# Tuning a nanobody against ribosomal protein bL17

The target is the bacterial large ribosomal subunit protein bL17.

Target sequence: MNHRKSYRKLGRRSDHRLAMMKNMTISLINAEQIETTVTRAKELRKFVERMITLGKKYNLANDDKAKAVHIYRQVFAFLRNEEATAKVCKEIAPRYTERNGGYTRIIKTDVRRGDSAELAIIELV

Starting nanobody, numbered sequentially along the chain: QVQLVESGGGLVQAGGSLRLSCAASGSISSAIFMGWYRQAPGKQRELVAAILGRRLILYADSVKGRFTLSRDNAKNTVYLQMNSLKPEDTAVYYCNVYGDKEYWGQGTQVTVSS

Predicted complex (target, then binder):
Amino acid sequence: MNHRKSYRKLGRRSDHRLAMMKNMTISLINAEQIETTVTRAKELRKFVERMITLGKKYNLANDDKAKAVHIYRQVFAFLRNEEATAKVCKEIAPRYTERNGGYTRIIKTDVRRGDSAELAIIELV
Amino acid sequence: QVQLVESGGGLVQAGGSLRLSCAASGSISSAIFMGWYRQAPGKQRELVAAILGRRLILYADSVKGRFTLSRDNAKNTVYLQMNSLKPEDTAVYYCNVYGDKEYWGQGTQVTVSS
Repeated sequence: MNHRKSYRKLGRRSDHRLAMMKNMTISLINAEQIETTVTRAKELRKFVERMITLGKKYNLANDDKAKAVHIYRQVFAFLRNEEATAKVCKEIAPRYTERNGGYTRIIKTDVRRGDSAELAIIELV
Repeated sequence: QVQLVESGGGLVQAGGSLRLSCAASGSISSAIFMGWYRQAPGKQRELVAAILGRRLILYADSVKGRFTLSRDNAKNTVYLQMNSLKPEDTAVYYCNVYGDKEYWGQGTQVTVSS
């Protein structure tokens, strides 16, 4: 019990969870479809749709180079991944010019045997 | 941890050229943004040119075709070649690098006389 120090564990868990969400967001951007738990998929949706919304704003700011740079840096500040940032802004976001939100779909698949976690596929629409 | 030192500014006649350098005290090869801003007296700081990631270079419309941005990773240096200079280009030019953190140089004055 004492070797796990609650304060350190809680603080490390918060940073670890954010890092996990960032990594999963990068994975979804790169693969455009991933499997995870339903709970993680619902949280992941928030991050990836935010990134796509920023990517759309990046493309709308085309004549305002300073604004485009600012938005690109916002996406990178979260992803910390050059390839994923470029893909969101230059490849993925242009697909959704005519759509406002709803860029992902969550499909429940099965229940994981060991812990009964609900599984899902999250994918770009 | 990265310090940026600009150099190459000065006084030049309209139509002339200058090459600005921004030397970094550490590696800039992993930076996602490297570029130049400028600020004329009484005006807000504005983007001049930037490298985003490894491949994308953007120029402000006012300098496109006259300025060329480049980098030398071996020297940890970013360059701005400024040709066909105009009095409107008169400003303090600031180097900006964004990677693990955001870094700014102290600025270098460019003055273009008519």

Every structure and binding outcome here is computed rather than measured.

## Round 1

Is F33Y+R54K an upgrade for the nanobody?

Result: No, a large predicted downgrade. In the parent (the best design so far), F33 packs on target V69 and R73, while R54 forms a salt bridge with target E82. Both mutations are conservative, yet the variant has no reliable pose to show which one hurts. The parent stays until a variant beats it.

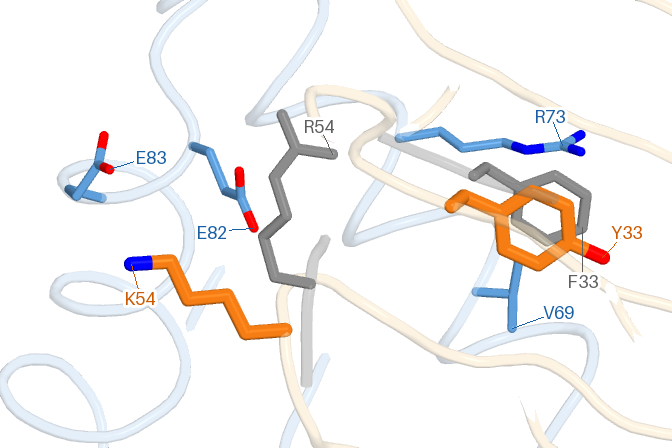
F33Y+R54K, with old side chains in gray, new ones in orange and target V69, R73, E82 and E83 in blue. Each close-up shows one of several predicted models, with close polar atoms joined by dashes; the text counts only contacts that most of the models share.

## Round 2

Is Y98E+G99L+D100E favourable or unfavourable for binding?

Result: Unfavourable, by prediction. In the parent's CDR3, Y98 rests on target R73 and F76, and both Y98 and the G99 backbone hydrogen-bond to target R80. Losing the aromatic ring is a plausible cost, but the variant cannot be placed with confidence.

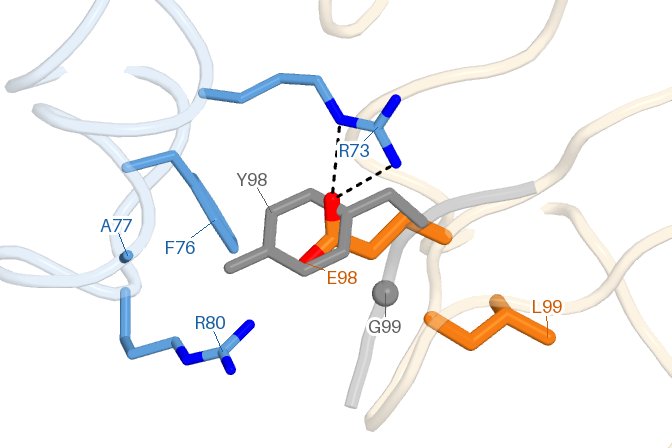
Y98E+G99L beside target R73, F76, A77 and R80.

## Round 3

How does predicted affinity change with G99I+D100R?

Result: It falls sharply. The parent's G99 backbone bonds to target R80, which D100 only grazes. An arginine at 100 might repel R80, though the new pose is too uncertain to tell.

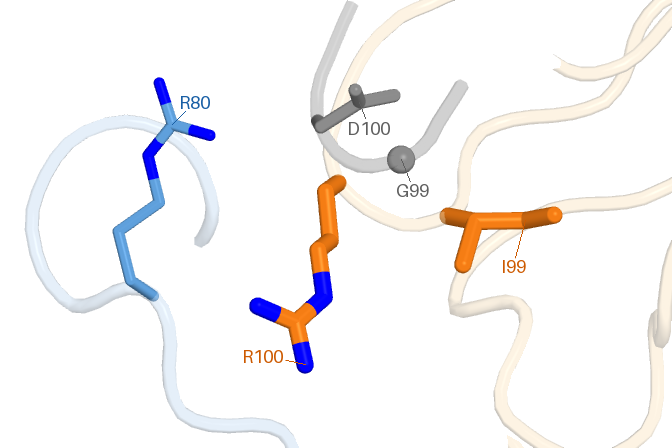
G99I+D100R near target R80.

## Round 4

What's the verdict on I32Y+L58M?

Result: Unfavourable, with weaker predicted binding. Binder I32, in CDR1, sits against target Y72 and F76, while binder L58 hardly reaches target V69. No dependable pose emerges, but tyrosine may be too bulky beside those two rings.

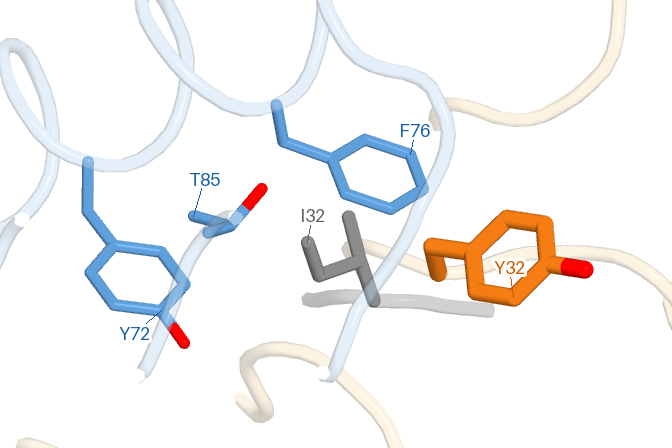
I32Y with target Y72, F76 and T85.

## Round 5

Is Y59N+D100Q an upgrade?

Result: No, a predicted downgrade. Binder Y59 and D100 merely brush target K65 and R80, respectively, and the variant's placement is unclear. The contacts don't explain this loss.

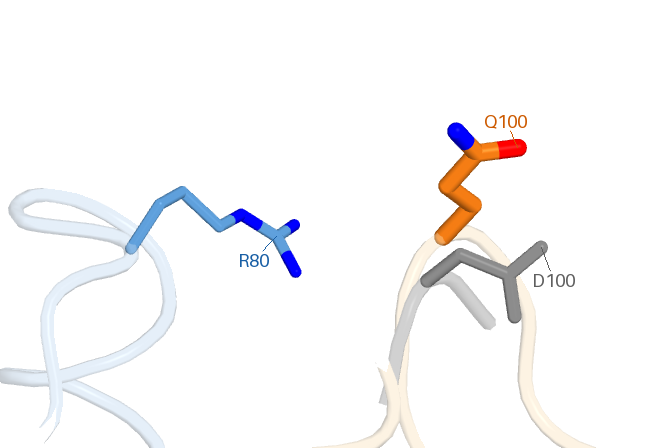
D100Q next to target R80.

## Round 6

Is N96V+Y98L favourable or unfavourable?

Result: Strongly unfavourable for predicted binding. The parent's N96 hydrogen-bonds to target R73, and Y98 lies against that arginine while bonding to target R80. The variant has no trustworthy pose, but neither new side chain can form hydrogen bonds, a likely handicap beside arginines.

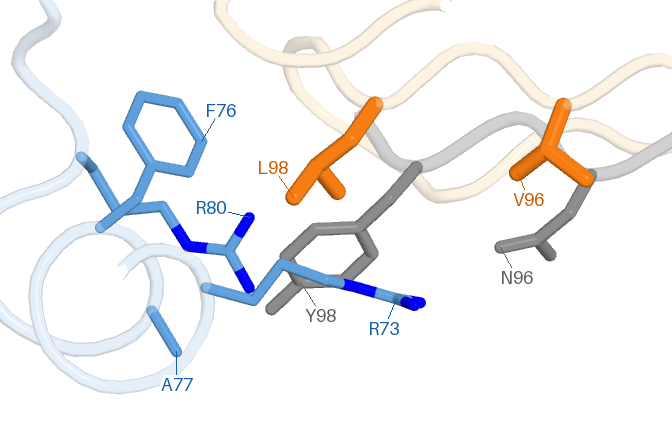
N96V+Y98L with target R73, F76, A77 and R80.

## Round 7

What happens to predicted affinity with I32V+F33T?

Result: It rises, and this variant becomes the parent. V32 keeps the packing on target Y72 and F76 with a smaller side chain. T33 gives up the phenylalanine's contact with target V69, but still packs on target R73 and adds a hydrogen bond to it. Binder L52 also picks up target Y58.

Smaller CDR1 residues may let the nanobody settle closer to the target helix, though neither mutation can take the credit alone.

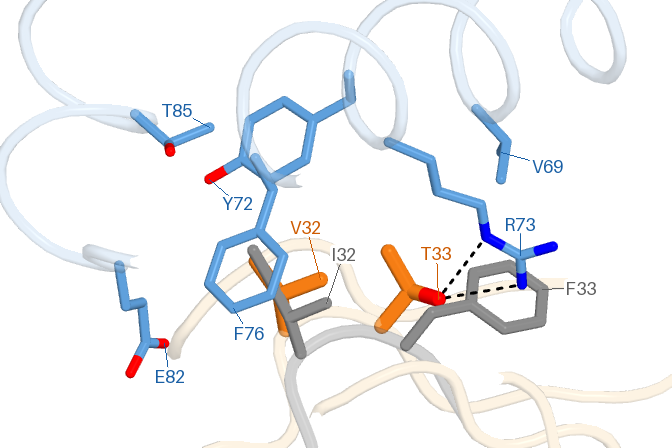
I32V+F33T facing target V69, Y72, R73 and F76.

## Round 8

What's the verdict on R55T+L56I?

Result: Favourable: predicted binding improves greatly, and both mutations carry forward. In CDR2, R55 has no stable partner, whereas T55 hydrogen-bonds to target K90. L56 only skims target Y58, whereas I56 packs on target Y72 and K90. Binder R54 also gains a backbone hydrogen bond to target E82.

The pair probably suits K90 by removing a nearby positive charge and offering a nonpolar surface to the lysine's long carbon chain.

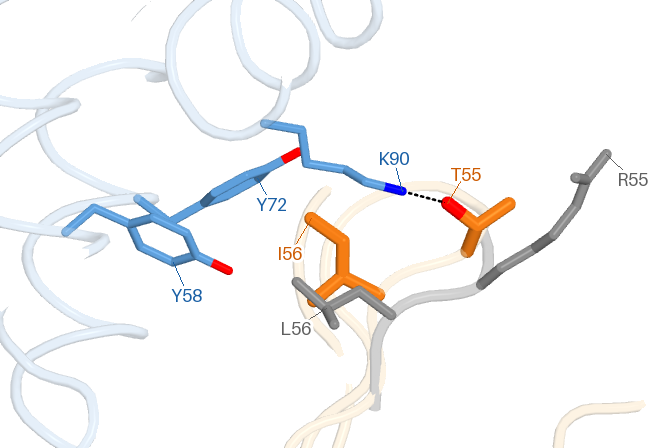
R55T+L56I with target Y58, Y72 and K90.

## Round 9

Is L52I+G53T an upgrade?

Result: No, a steep predicted downgrade. L52 spans target Y58, V69 and Y72, but I52 misses Y58. T53 packs on target Y72, which the glycine scarcely meets, yet binder I56 loses that ring and R54 loses its backbone bond to target E82. Two side chains that branch close to the backbone may push the loop out of position.

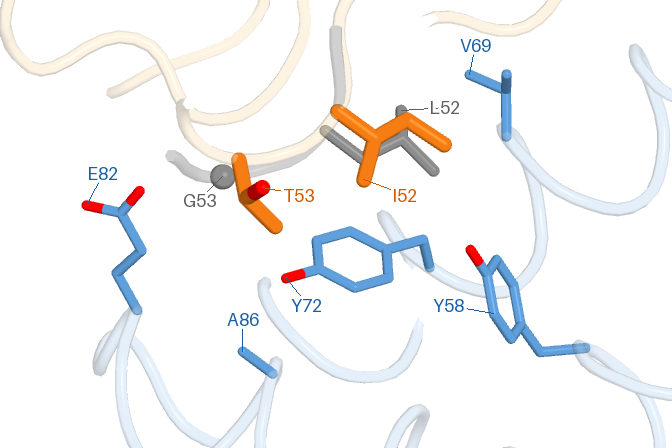
L52I+G53T among target Y58, V69, Y72 and E82.

## Round 10

Is L52V+Y98F+G99T favourable or unfavourable?

Result: Strongly unfavourable, as modelled. V52 holds target Y72 but drops Y58 and V69, and binder I56 again loses Y72. F98 preserves the packing on target R73, while T99 lacks the glycine's backbone bond to target R80. Together with round 9, this suggests that leucine's reach matters at 52.

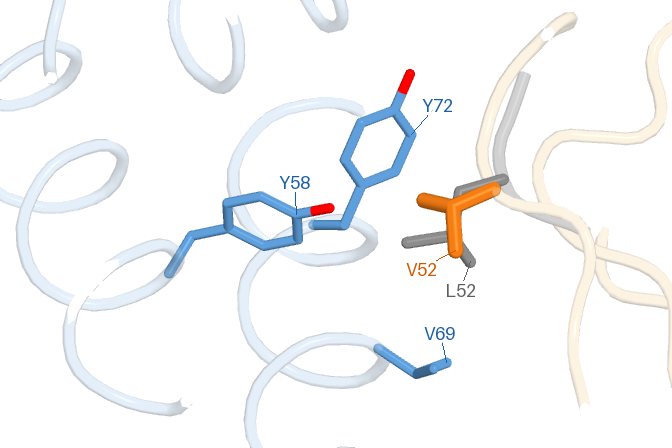
L52V opposite target Y58, V69 and Y72.

## Round 11

How does predicted affinity respond to S30R+R54K+G99L?

Result: It rises, making this the new parent. The mutated residues actually shed contacts. R30 loses the serine's faint touch on target F76, K54 still packs on target E82 but without the backbone bond, and L99 lets go of target R80.

The gains are elsewhere: binder T33 now packs on target Y72, and I56 on target A86. A small shift in seating may outweigh the lost hydrogen bonds.

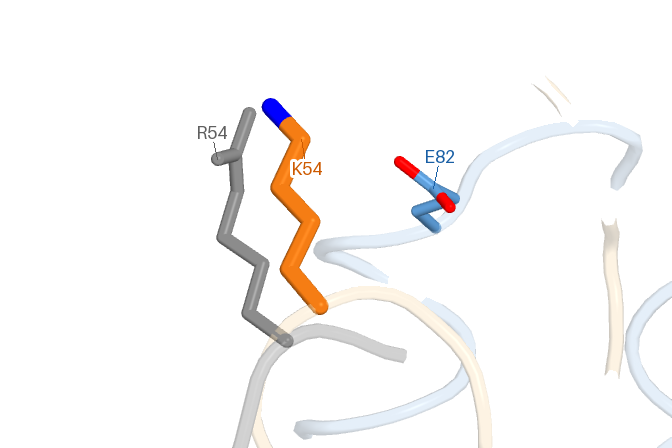
R54K alongside target E82.

## Round 12

What's the verdict on T33M+A50R+Y98W?

Result: Unfavourable, with much weaker predicted binding. The parent's T33 fits against target V69 and Y72 and hydrogen-bonds to R73. Binder A50 just reaches target V69, and Y98 lies on target R73. All three replacements are larger, so crowding is plausible, though no convincing pose confirms it.

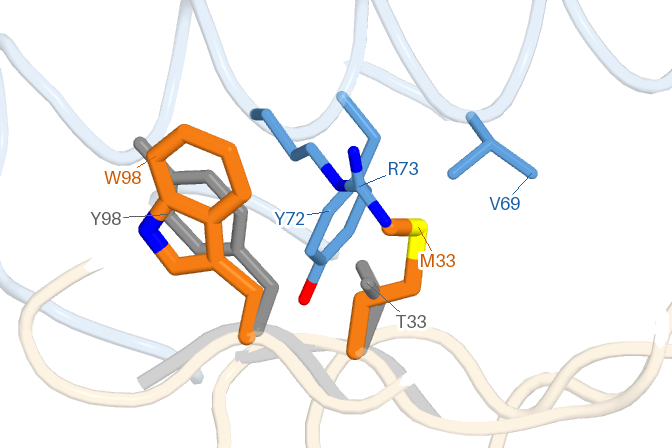
T33M+Y98W laid onto the parent's pose, with target V69, Y72 and R73.

## Round 13

Is V32Y+L52Y+N96Q an upgrade?

Result: No, a major predicted downgrade. Binder V32 and L52 both press on target Y72, where there may be no room for two more rings. Glutamine also lengthens the side chain that bonds to target R73. The variant's own contacts remain uncertain.

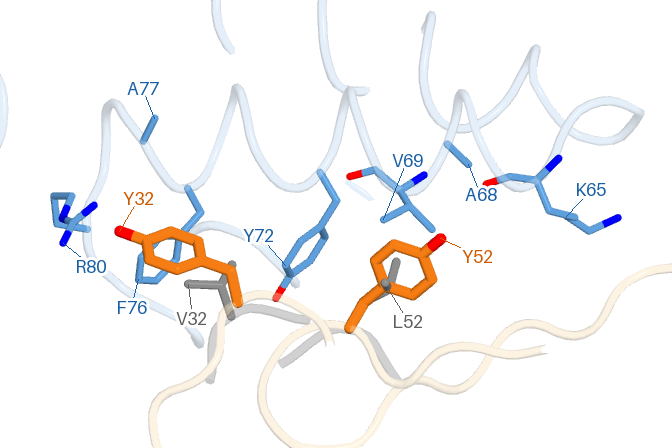
V32Y+L52Y overlaid on the parent's pose, near target V69, Y72 and F76.

## Round 14

Is V32L+G53Y+Y59S favourable or unfavourable?

Result: Highly unfavourable in the prediction. L32 adds target R73 to the valine's contacts. Y53 trades the glycine's backbone bond to target Y72 for packing on target E82, E83 and A86, while position 59 remains marginal.

Meanwhile, binder T33 loses target V69 and Y72, and K54 loses target E82. The added bulk seems to make new contacts at the expense of better ones.

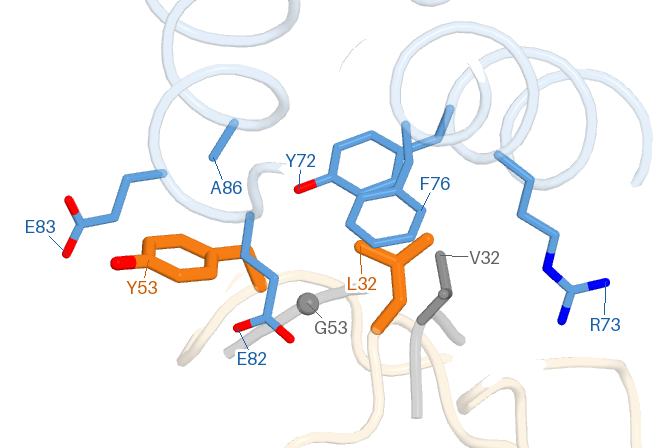
V32L+G53Y with target Y72, R73, F76, E82, E83 and A86.

## Round 15

What does A31N+Y98L+E102D do to predicted affinity?

Result: It drops steeply. In the parent, Y98 packs on target R73 and E102 forms a salt bridge with it, while A31 is peripheral. The variant cannot be positioned reliably, but removing the ring and shortening the acid could loosen the hold on R73.

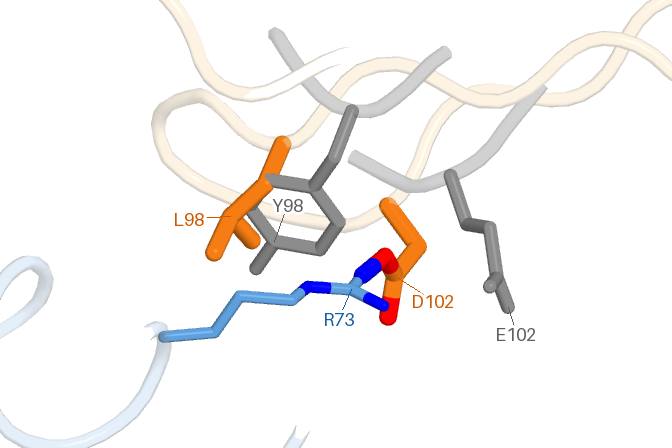
Y98L+E102D around target R73.

## Round 16

What's the verdict on Y98F+E102R?

Result: Unfavourable, with far weaker binding expected. F98 packs on target R73 as the tyrosine does, but R102 replaces the salt bridge with a positive charge close to that arginine. Repulsion is the likeliest cause, although binder T33 also slips off target Y72.

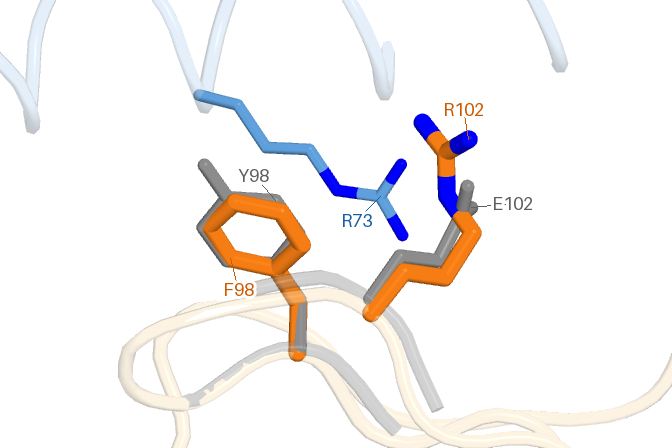
Y98F+E102R beside target R73.

## Round 17

Is I56V+N96E an upgrade?

Result: No, a large computed downgrade. The shorter V56 keeps target K90 but loses Y72 and A86. E96 turns the hydrogen bond with target R73 into a salt bridge, and binder T33 shifts its packing from target Y72 to R73. The new charge pair apparently cannot make up for the lost packing.

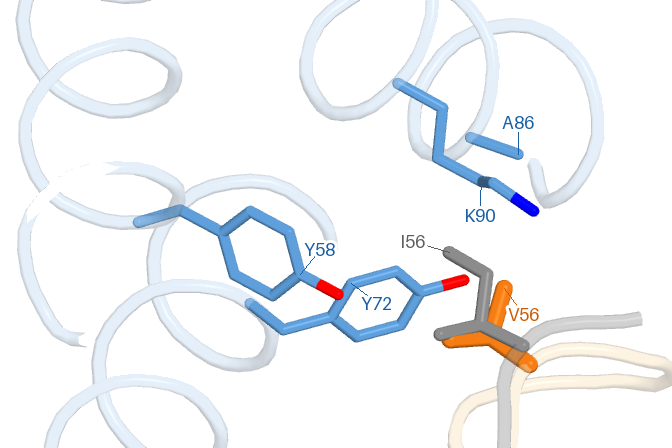
I56V with target Y58, Y72, A86 and K90.

## Round 18

Is L52I+I56F favourable or unfavourable?

Result: Strongly unfavourable for modelled binding. I52 exchanges target Y58 for F76, and F56 retains target Y72 and K90 but loses A86. Binder T33 again moves from target Y72 to R73. Both mutations stay hydrophobic, so shape seems to be what matters here.

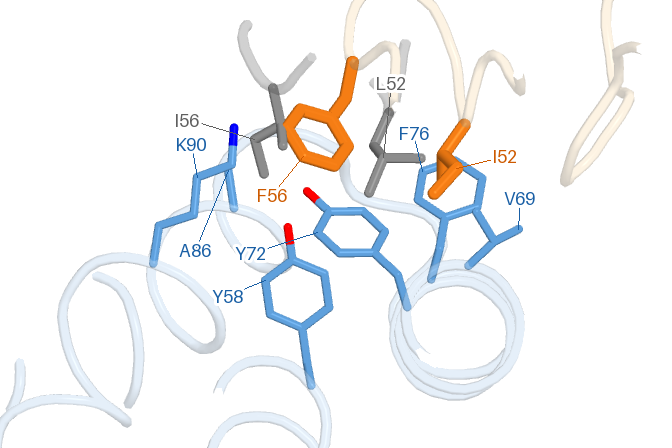
L52I+I56F among target Y58, V69, Y72, F76, A86 and K90.

## Round 19

How does predicted affinity change with V32D+L52Y+Y98N?

Result: It falls a long way. The parent's V32 and L52 cover the hydrophobic patch around target Y72, and Y98 leans on target R73. A charge at 32, extra bulk at 52 and a missing ring at 98 could each hurt, and there is no credible pose to separate them.

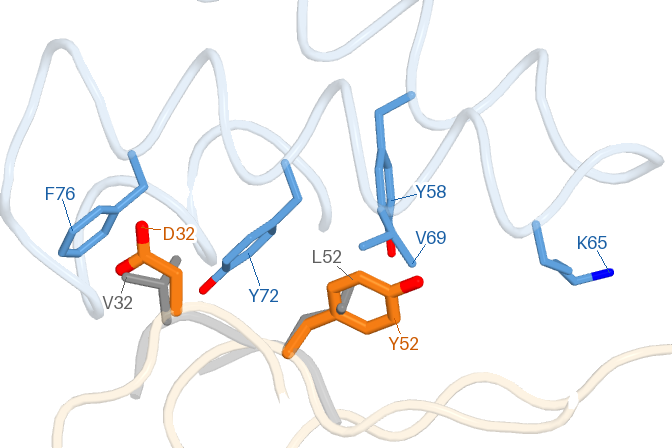
V32D+L52Y placed on the parent's pose, with target Y58, V69, Y72 and F76.

## What bL17 wants from a binder

The best design comes from round 11. It carries S30R+I32V+F33T+R54K+R55T+L56I+G99L, has a confidently modelled interface and is predicted to bind far better than the starting nanobody.

Final sequence: QVQLVESGGGLVQAGGSLRLSCAASGSISRAVTMGWYRQAPGKQRELVAAILGKTIILYADSVKGRFTLSRDNAKNTVYLQMNSLKPEDTAVYYCNVYLDKEYWGQGTQVTVSS

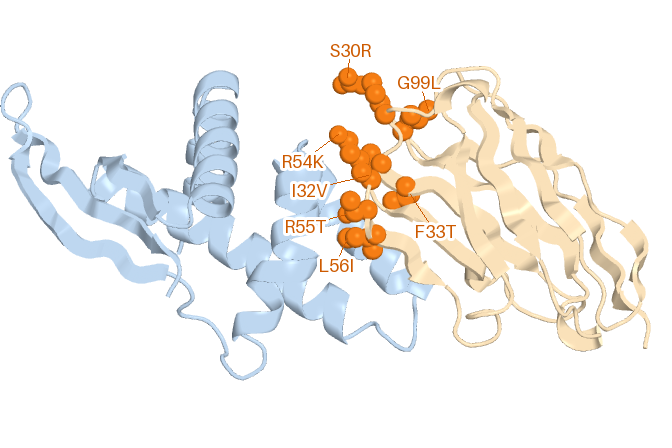
The final complex, with the target in pale blue, the binder in pale orange and side chains that differ from the start as orange spheres.

The predictions favour compact side chains on the helical surface around target Y72. In CDR1, that means valine at 32 against target Y72 and F76, and threonine at 33 to combine packing with a hydrogen bond to target R73. In CDR2, they favour leucine at 52 to span target Y58, V69 and Y72, glycine at 53 with its backbone bond to Y72, and isoleucine at 56 to reach target Y72, A86 and K90.

Target R73 appears best served by a hydrogen-bonding asparagine at binder position 96, an aromatic ring at 98 and a negatively charged glutamate at 102. Binder K54 rests on target E82. Framework L47 packs on target K65 and A66, and binder D61 pairs with K65, though neither framework position is tested.

Because every round combines mutations, these preferences are inferences. The predictions argue against bulky residues at 32, 33 and 53, against replacing L52 or I56 even with similar hydrophobic residues, against removing the ring at 98, and against a positive charge beside target R73.